Designing a minibinder against a Parafrankia thioesterase superfamily protein

The target is a thioesterase superfamily protein from Parafrankia sp. EUN1f.

Target sequence: MTLVASPIATNPNGAVHGGVVSALIDHAMGTTAMTVMTARAAPVTATLNIDYLAPAVPPLTLRTTVLRHSQALVFMQTHVRSGERLVDVGTGTFVPRADYLLDPTEATDDLPAYYFAPRRFGD

Starting binder sequence: SMNEALDELIDIGDRLLEGSKKERLKAAKELKKFALKQVKKLKSKSERKRFKKLVKQQAKIVLKEIKKNGKPDEANAHEFIHIAERAIVKQ

Every structure and every effect on binding described here comes from computation rather than experiment.

1. For E74H, predicted binding is about unchanged from the starting design. Binder Glu74, in helix 4, only grazes target Arg97, and histidine finds no lasting partner there. This marginal pairing of charges seems to contribute little, and the starting sequence remains the working design.

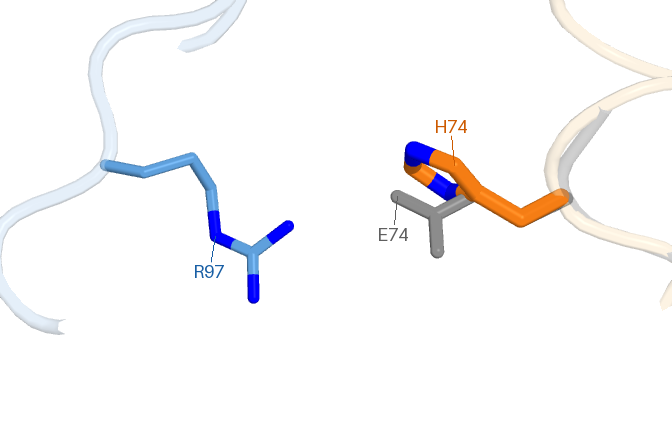
E74H near target Arg97, with the old side chain in gray, the new one in orange and the target in blue. Dashes in these pictures mark polar contacts in a single prediction; the discussion ignores those that don't recur across predictions.

2. Looking at L6I, the predicted binding verdict is strongly unfavorable. Binder Leu6, in helix 1, rests against target Leu67, Arg68 and Phe75, but with isoleucine the binder cannot be placed reliably. Isoleucine branches closer to the backbone, which may spoil either the fit or the helix. Leu6 stays.

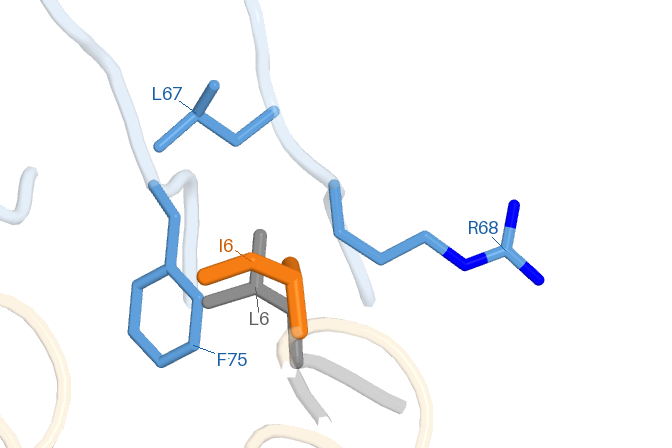
L6I beside target Leu67, Arg68 and Phe75.

3. Once H82S is made, the modelled interaction with the target is essentially preserved. Binder His82, in helix 4, spreads over target Thr47, Asn49 and the strand from Thr91 to Thr93. Serine keeps only the contact and hydrogen bond with Thr47, so the ring's wider reach appears dispensable here. The edit is not kept.

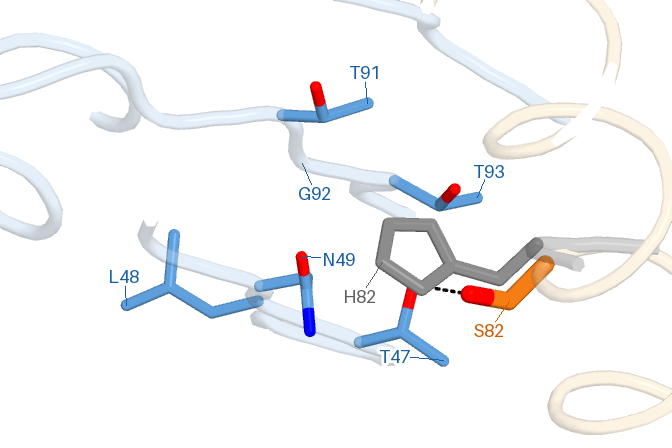
H82S with target Thr47 to Asn49 and Thr91 to Thr93.

4. Following L17I, the complex is predicted to be more stable. Binder Leu17, in helix 1, touches target Leu73, whereas Ile17 has no steady contact and binder Ile10 meets Leu73 instead. Hydrogen bonds to target Asn49 also disappear, so the contacts do not readily explain the gain. L17I enters the working design.

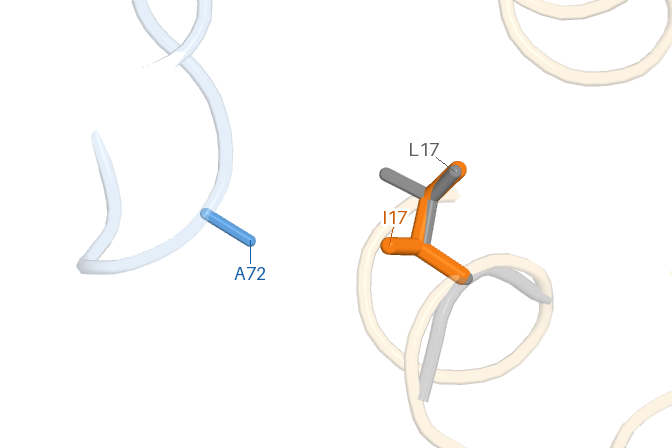
L17I near target Ala72, with the old binder laid onto the new pose.

5. For E18A+R86K, predicted binding is greatly weakened relative to the working design. Binder Glu18, in helix 1, brushes target Ala72, and binder Arg86, in helix 4, lies against target Asn49. The edited binder has no dependable placement, and neither edit can be blamed separately. Both are dropped.

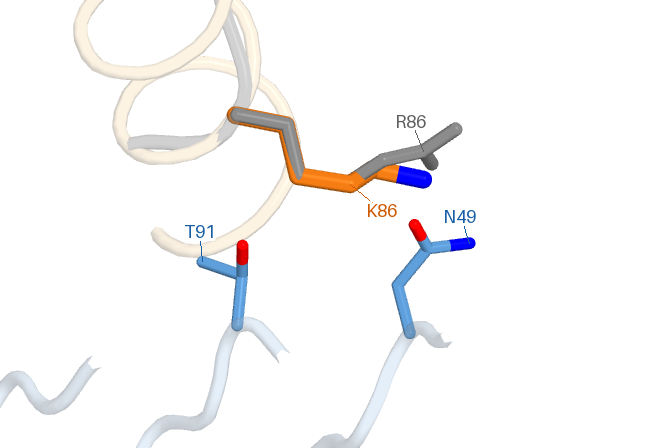
R86K beside target Asn49 and Thr91.

6. Looking at S20D, the computed verdict is neutral. This binder loop position makes no lasting target contact as serine or aspartate, which probably explains why the added charge is tolerated. The working design is unchanged.

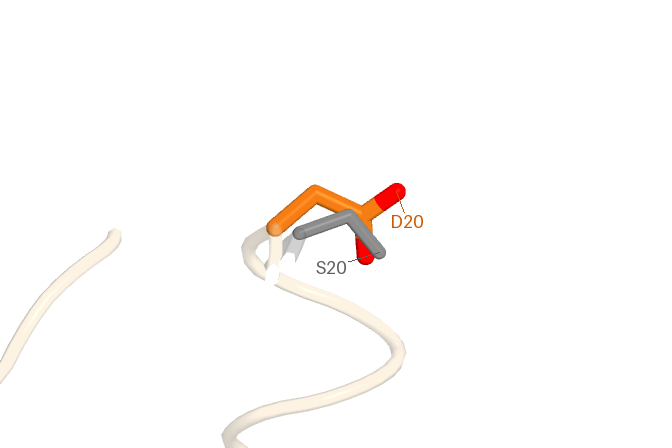
S20D, with no target residue close enough to draw.

7. Once D73S is made, the predicted interaction is undermined. Neither residue at this binder loop position holds on to the target. Elsewhere, binder His82 loses its hydrogen bond to target Thr47, while binder Ile17 and Ile81 gain contact with target Leu73. The aspartate may act indirectly, perhaps by steadying nearby helix 4, and it stays.

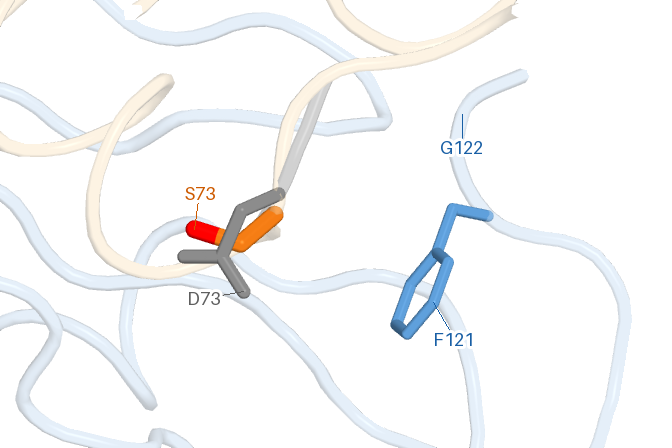
D73S with target Phe121 and Gly122.

8. Following D73S+H82N, the modelled complex is far less stable. Binder Ser73 again has no steady partner. Binder Asn82 hydrogen bonds to target Thr47 and Asn49 but gives up histidine's contacts with target Thr91 to Thr93. The drop exceeds that of D73S alone, suggesting an added cost from asparagine. Lost reach cannot be the whole explanation, since serine at position 82 is tolerated in the starting design. Neither edit is kept.

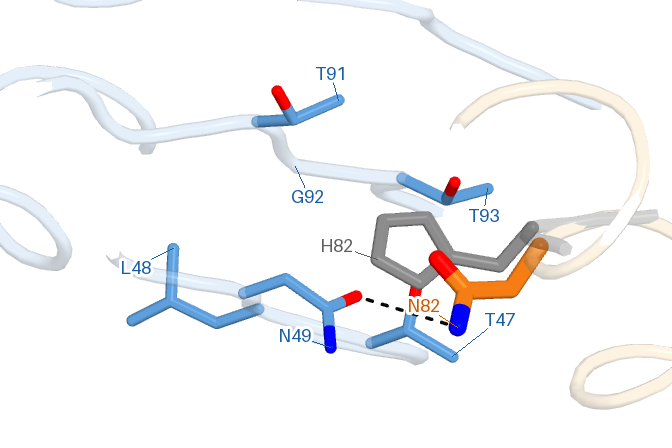
H82N with target Thr47 to Asn49 and Thr91 to Thr93.

9. For H78Y, predicted binding is improved. Binder His78, in helix 4, contacts only target Ala46, while tyrosine also reaches target Leu73 and Val95. The larger ring plausibly covers this hydrophobic patch better, outweighing the lost hydrogen bond between binder His82 and target Thr47. H78Y joins L17I in the working design.

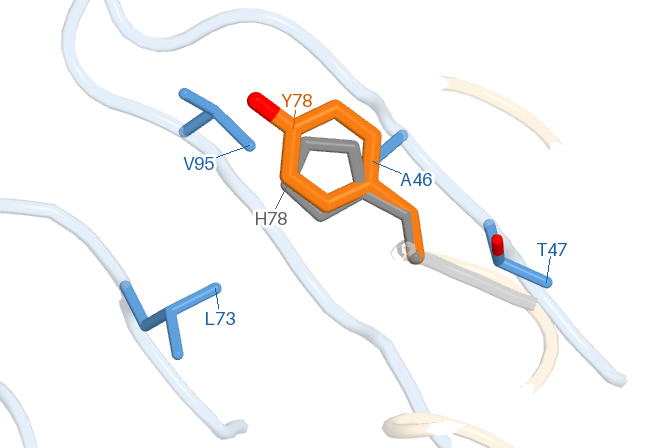
H78Y among target Ala46, Thr47, Leu73 and Val95.

10. Looking at E85Y, the predicted verdict is unfavorable. Binder Glu85, in helix 4, lies against target Phe75 and Thr91 and hydrogen bonds to target Thr93. Tyrosine trades that bond for one to the backbone of target Met76 and adds contact with target Leu67, while binder Arg86 loses touch with Thr91. The ring may be too bulky for the site despite its extra contacts, and it is not kept.

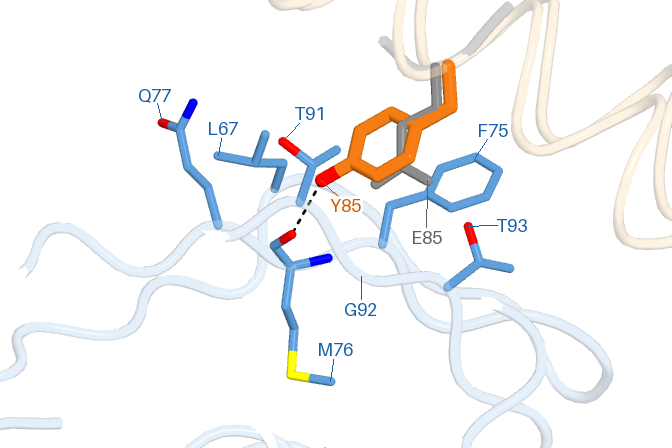
E85Y among target Leu67, Phe75, Met76, Thr91 and Thr93.

11. Once S20D+E85L is made, the modelled interaction is strengthened. Binder Asp20 still has no steady contact, and binder Leu85 retains the packing against target Phe75 and Thr91 without the bond to Thr93. In helix 1, Asn3 gains a backbone hydrogen bond with target Arg68, and Glu18 settles against target Ala72. Since S20D alone is neutral in design 6, leucine is the likelier cause, perhaps because a medium hydrophobic side chain is easier to bury beside Phe75 than a charge. Both edits are carried forward.

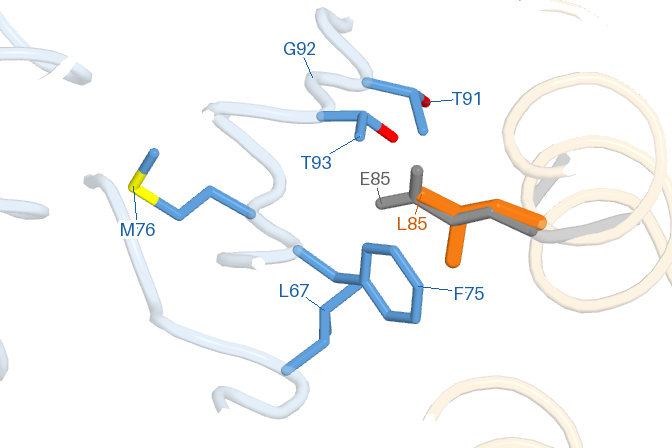
E85L among target Leu67, Phe75, Thr91 and Thr93.

12. Following D14N, the complex is predicted to be about equally stable. Aspartate and asparagine at this helix 1 position both hydrogen bond to target Ser70, so the negative charge appears unnecessary. The working design keeps Asp14.

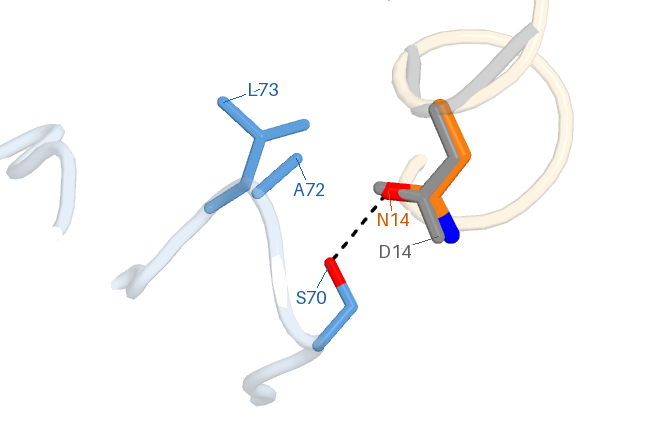
D14N beside target Ser70, Ala72 and Leu73.

13. For L9Y, computed binding is sharply weakened. Binder Leu9, in helix 1, sits against target Phe75, and with tyrosine no trustworthy arrangement of the complex emerges. A large ring with a polar tip may not fit the space that leucine fills. Leu9 stays.

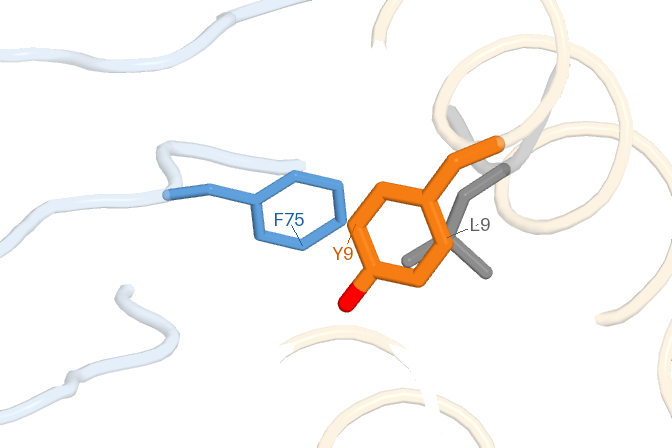
L9Y beside target Phe75.

14. Looking at K90E, the predicted verdict is neutral. Binder Lys90, in helix 4, forms a salt bridge with target Asp51 in the starting design but hardly reaches it in the working design. Glutamate puts a like charge near Asp51 without evident cost, suggesting that this pairing matters little. The edit is not adopted.

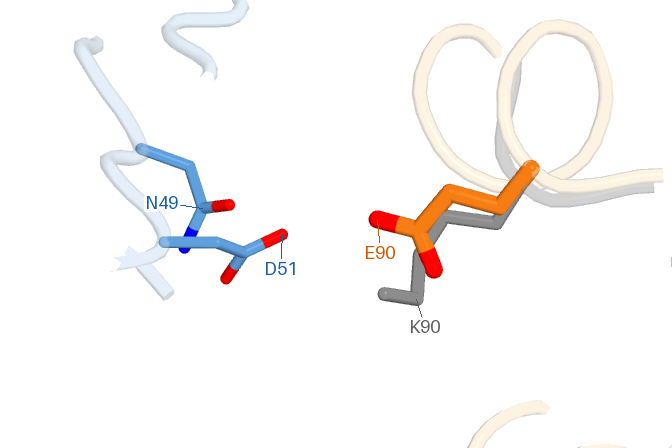
K90E near target Asn49 and Asp51.

15. Once Y78F+E79Y is made, the computed interaction is undermined. In helix 4, Phe78 still covers target Ala46, Leu73 and Val95, and position 79 only skims target Thr47 before and after. Binder His82 and Arg86 gain hydrogen bonds, but His82 leaves target Thr91 and Gly92, and binder Ile81 leaves Leu73. The lost packing may explain the result, though either edit could be responsible. Both are dropped.

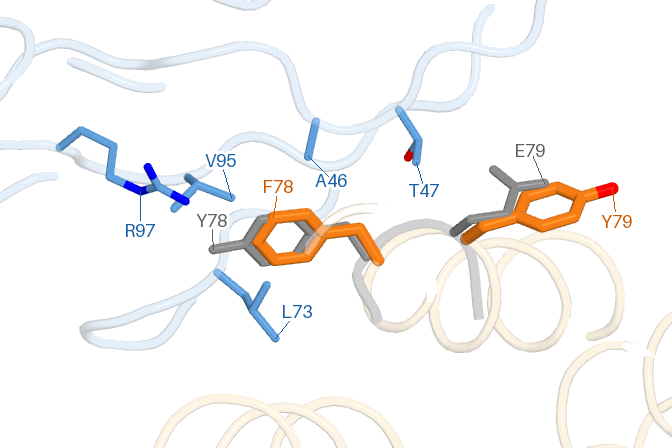
Y78F+E79Y with target Ala46, Thr47, Leu73, Val95 and Arg97.

16. Following D7E+V89L, the modelled complex is less stable. Binder Glu7, in helix 1, preserves aspartate's salt bridge with target Arg68. In helix 4, Leu89 presses on target Leu67 and Thr91, which valine scarcely reaches. However, binder Asn3, Ile81 and His82 lose packing against target Arg68, Leu73 and Thr93, respectively. One or both longer side chains may nudge the helices out of place, and neither is kept.

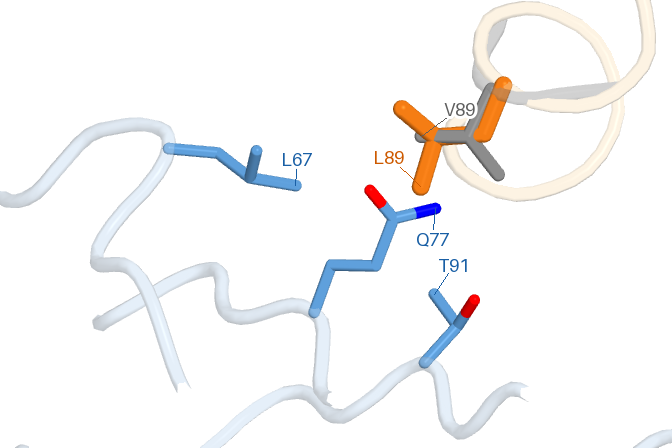
V89L beside target Leu67, Gln77 and Thr91.

17. For I10N+L85V, predicted binding is greatly weakened. Binder Ile10, in helix 1, spans target Arg68, His69, Ser70, Leu73 and Phe75, whereas polar asparagine touches only Phe75. Shortening binder Leu85 to valine also forfeits contact with target Thr91. Both edits thin the hydrophobic packing, a likely cause, but their shares cannot be separated. Neither is carried forward.

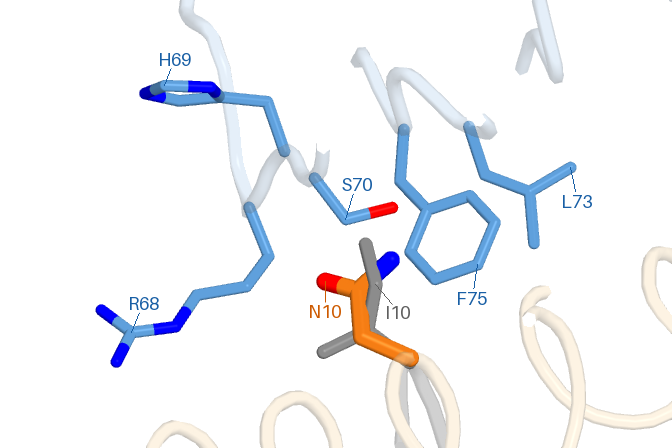
I10N among target Arg68, His69, Ser70, Leu73 and Phe75.

The best overall is design 11, which carries L17I+S20D+H78Y+E85L. It is predicted to bind far better than the starting design, and its interface is modelled with confidence.

Final binder sequence: SMNEALDELIDIGDRLIEGDKKERLKAAKELKKFALKQVKKLKSKSERKRFKKLVKQQAKIVLKEIKKNGKPDEANAYEFIHIALRAIVKQ

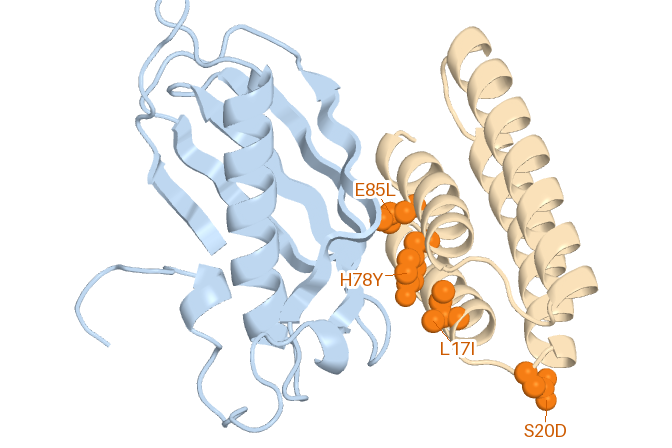
The final complex, with the target in pale blue, the binder in pale orange and side chains that differ from the start as orange spheres.

The predictions favor a binder that lays two helices across the target's strands, with hydrophobic side chains gathered around target Phe75 and Leu73. Helix 1 supplies Leu6, Leu9 and Ile10, flanked by Asp7 in a salt bridge with target Arg68 and by aspartate or asparagine at 14, hydrogen bonded to target Ser70. Isoleucine is preferred to leucine at 17, for unclear reasons. On helix 4, the predictions favor tyrosine at 78 over target Ala46, Leu73 and Val95, and a medium hydrophobic residue, leucine, at 85, with Ile81 packing between them. Binder His82 covers the neighboring target threonines, although serine is tolerated there in the starting design.

The predictions disfavor isoleucine at binder position 6, tyrosine at 9 or 85, and serine in place of the loop residue Asp73. They also disfavor combining a polar residue at 10 with a shorter one at 85. The charge changes at 14, 20, 74 and 90 matter little, and well-fitted packing appears to count for more than added hydrogen bonds.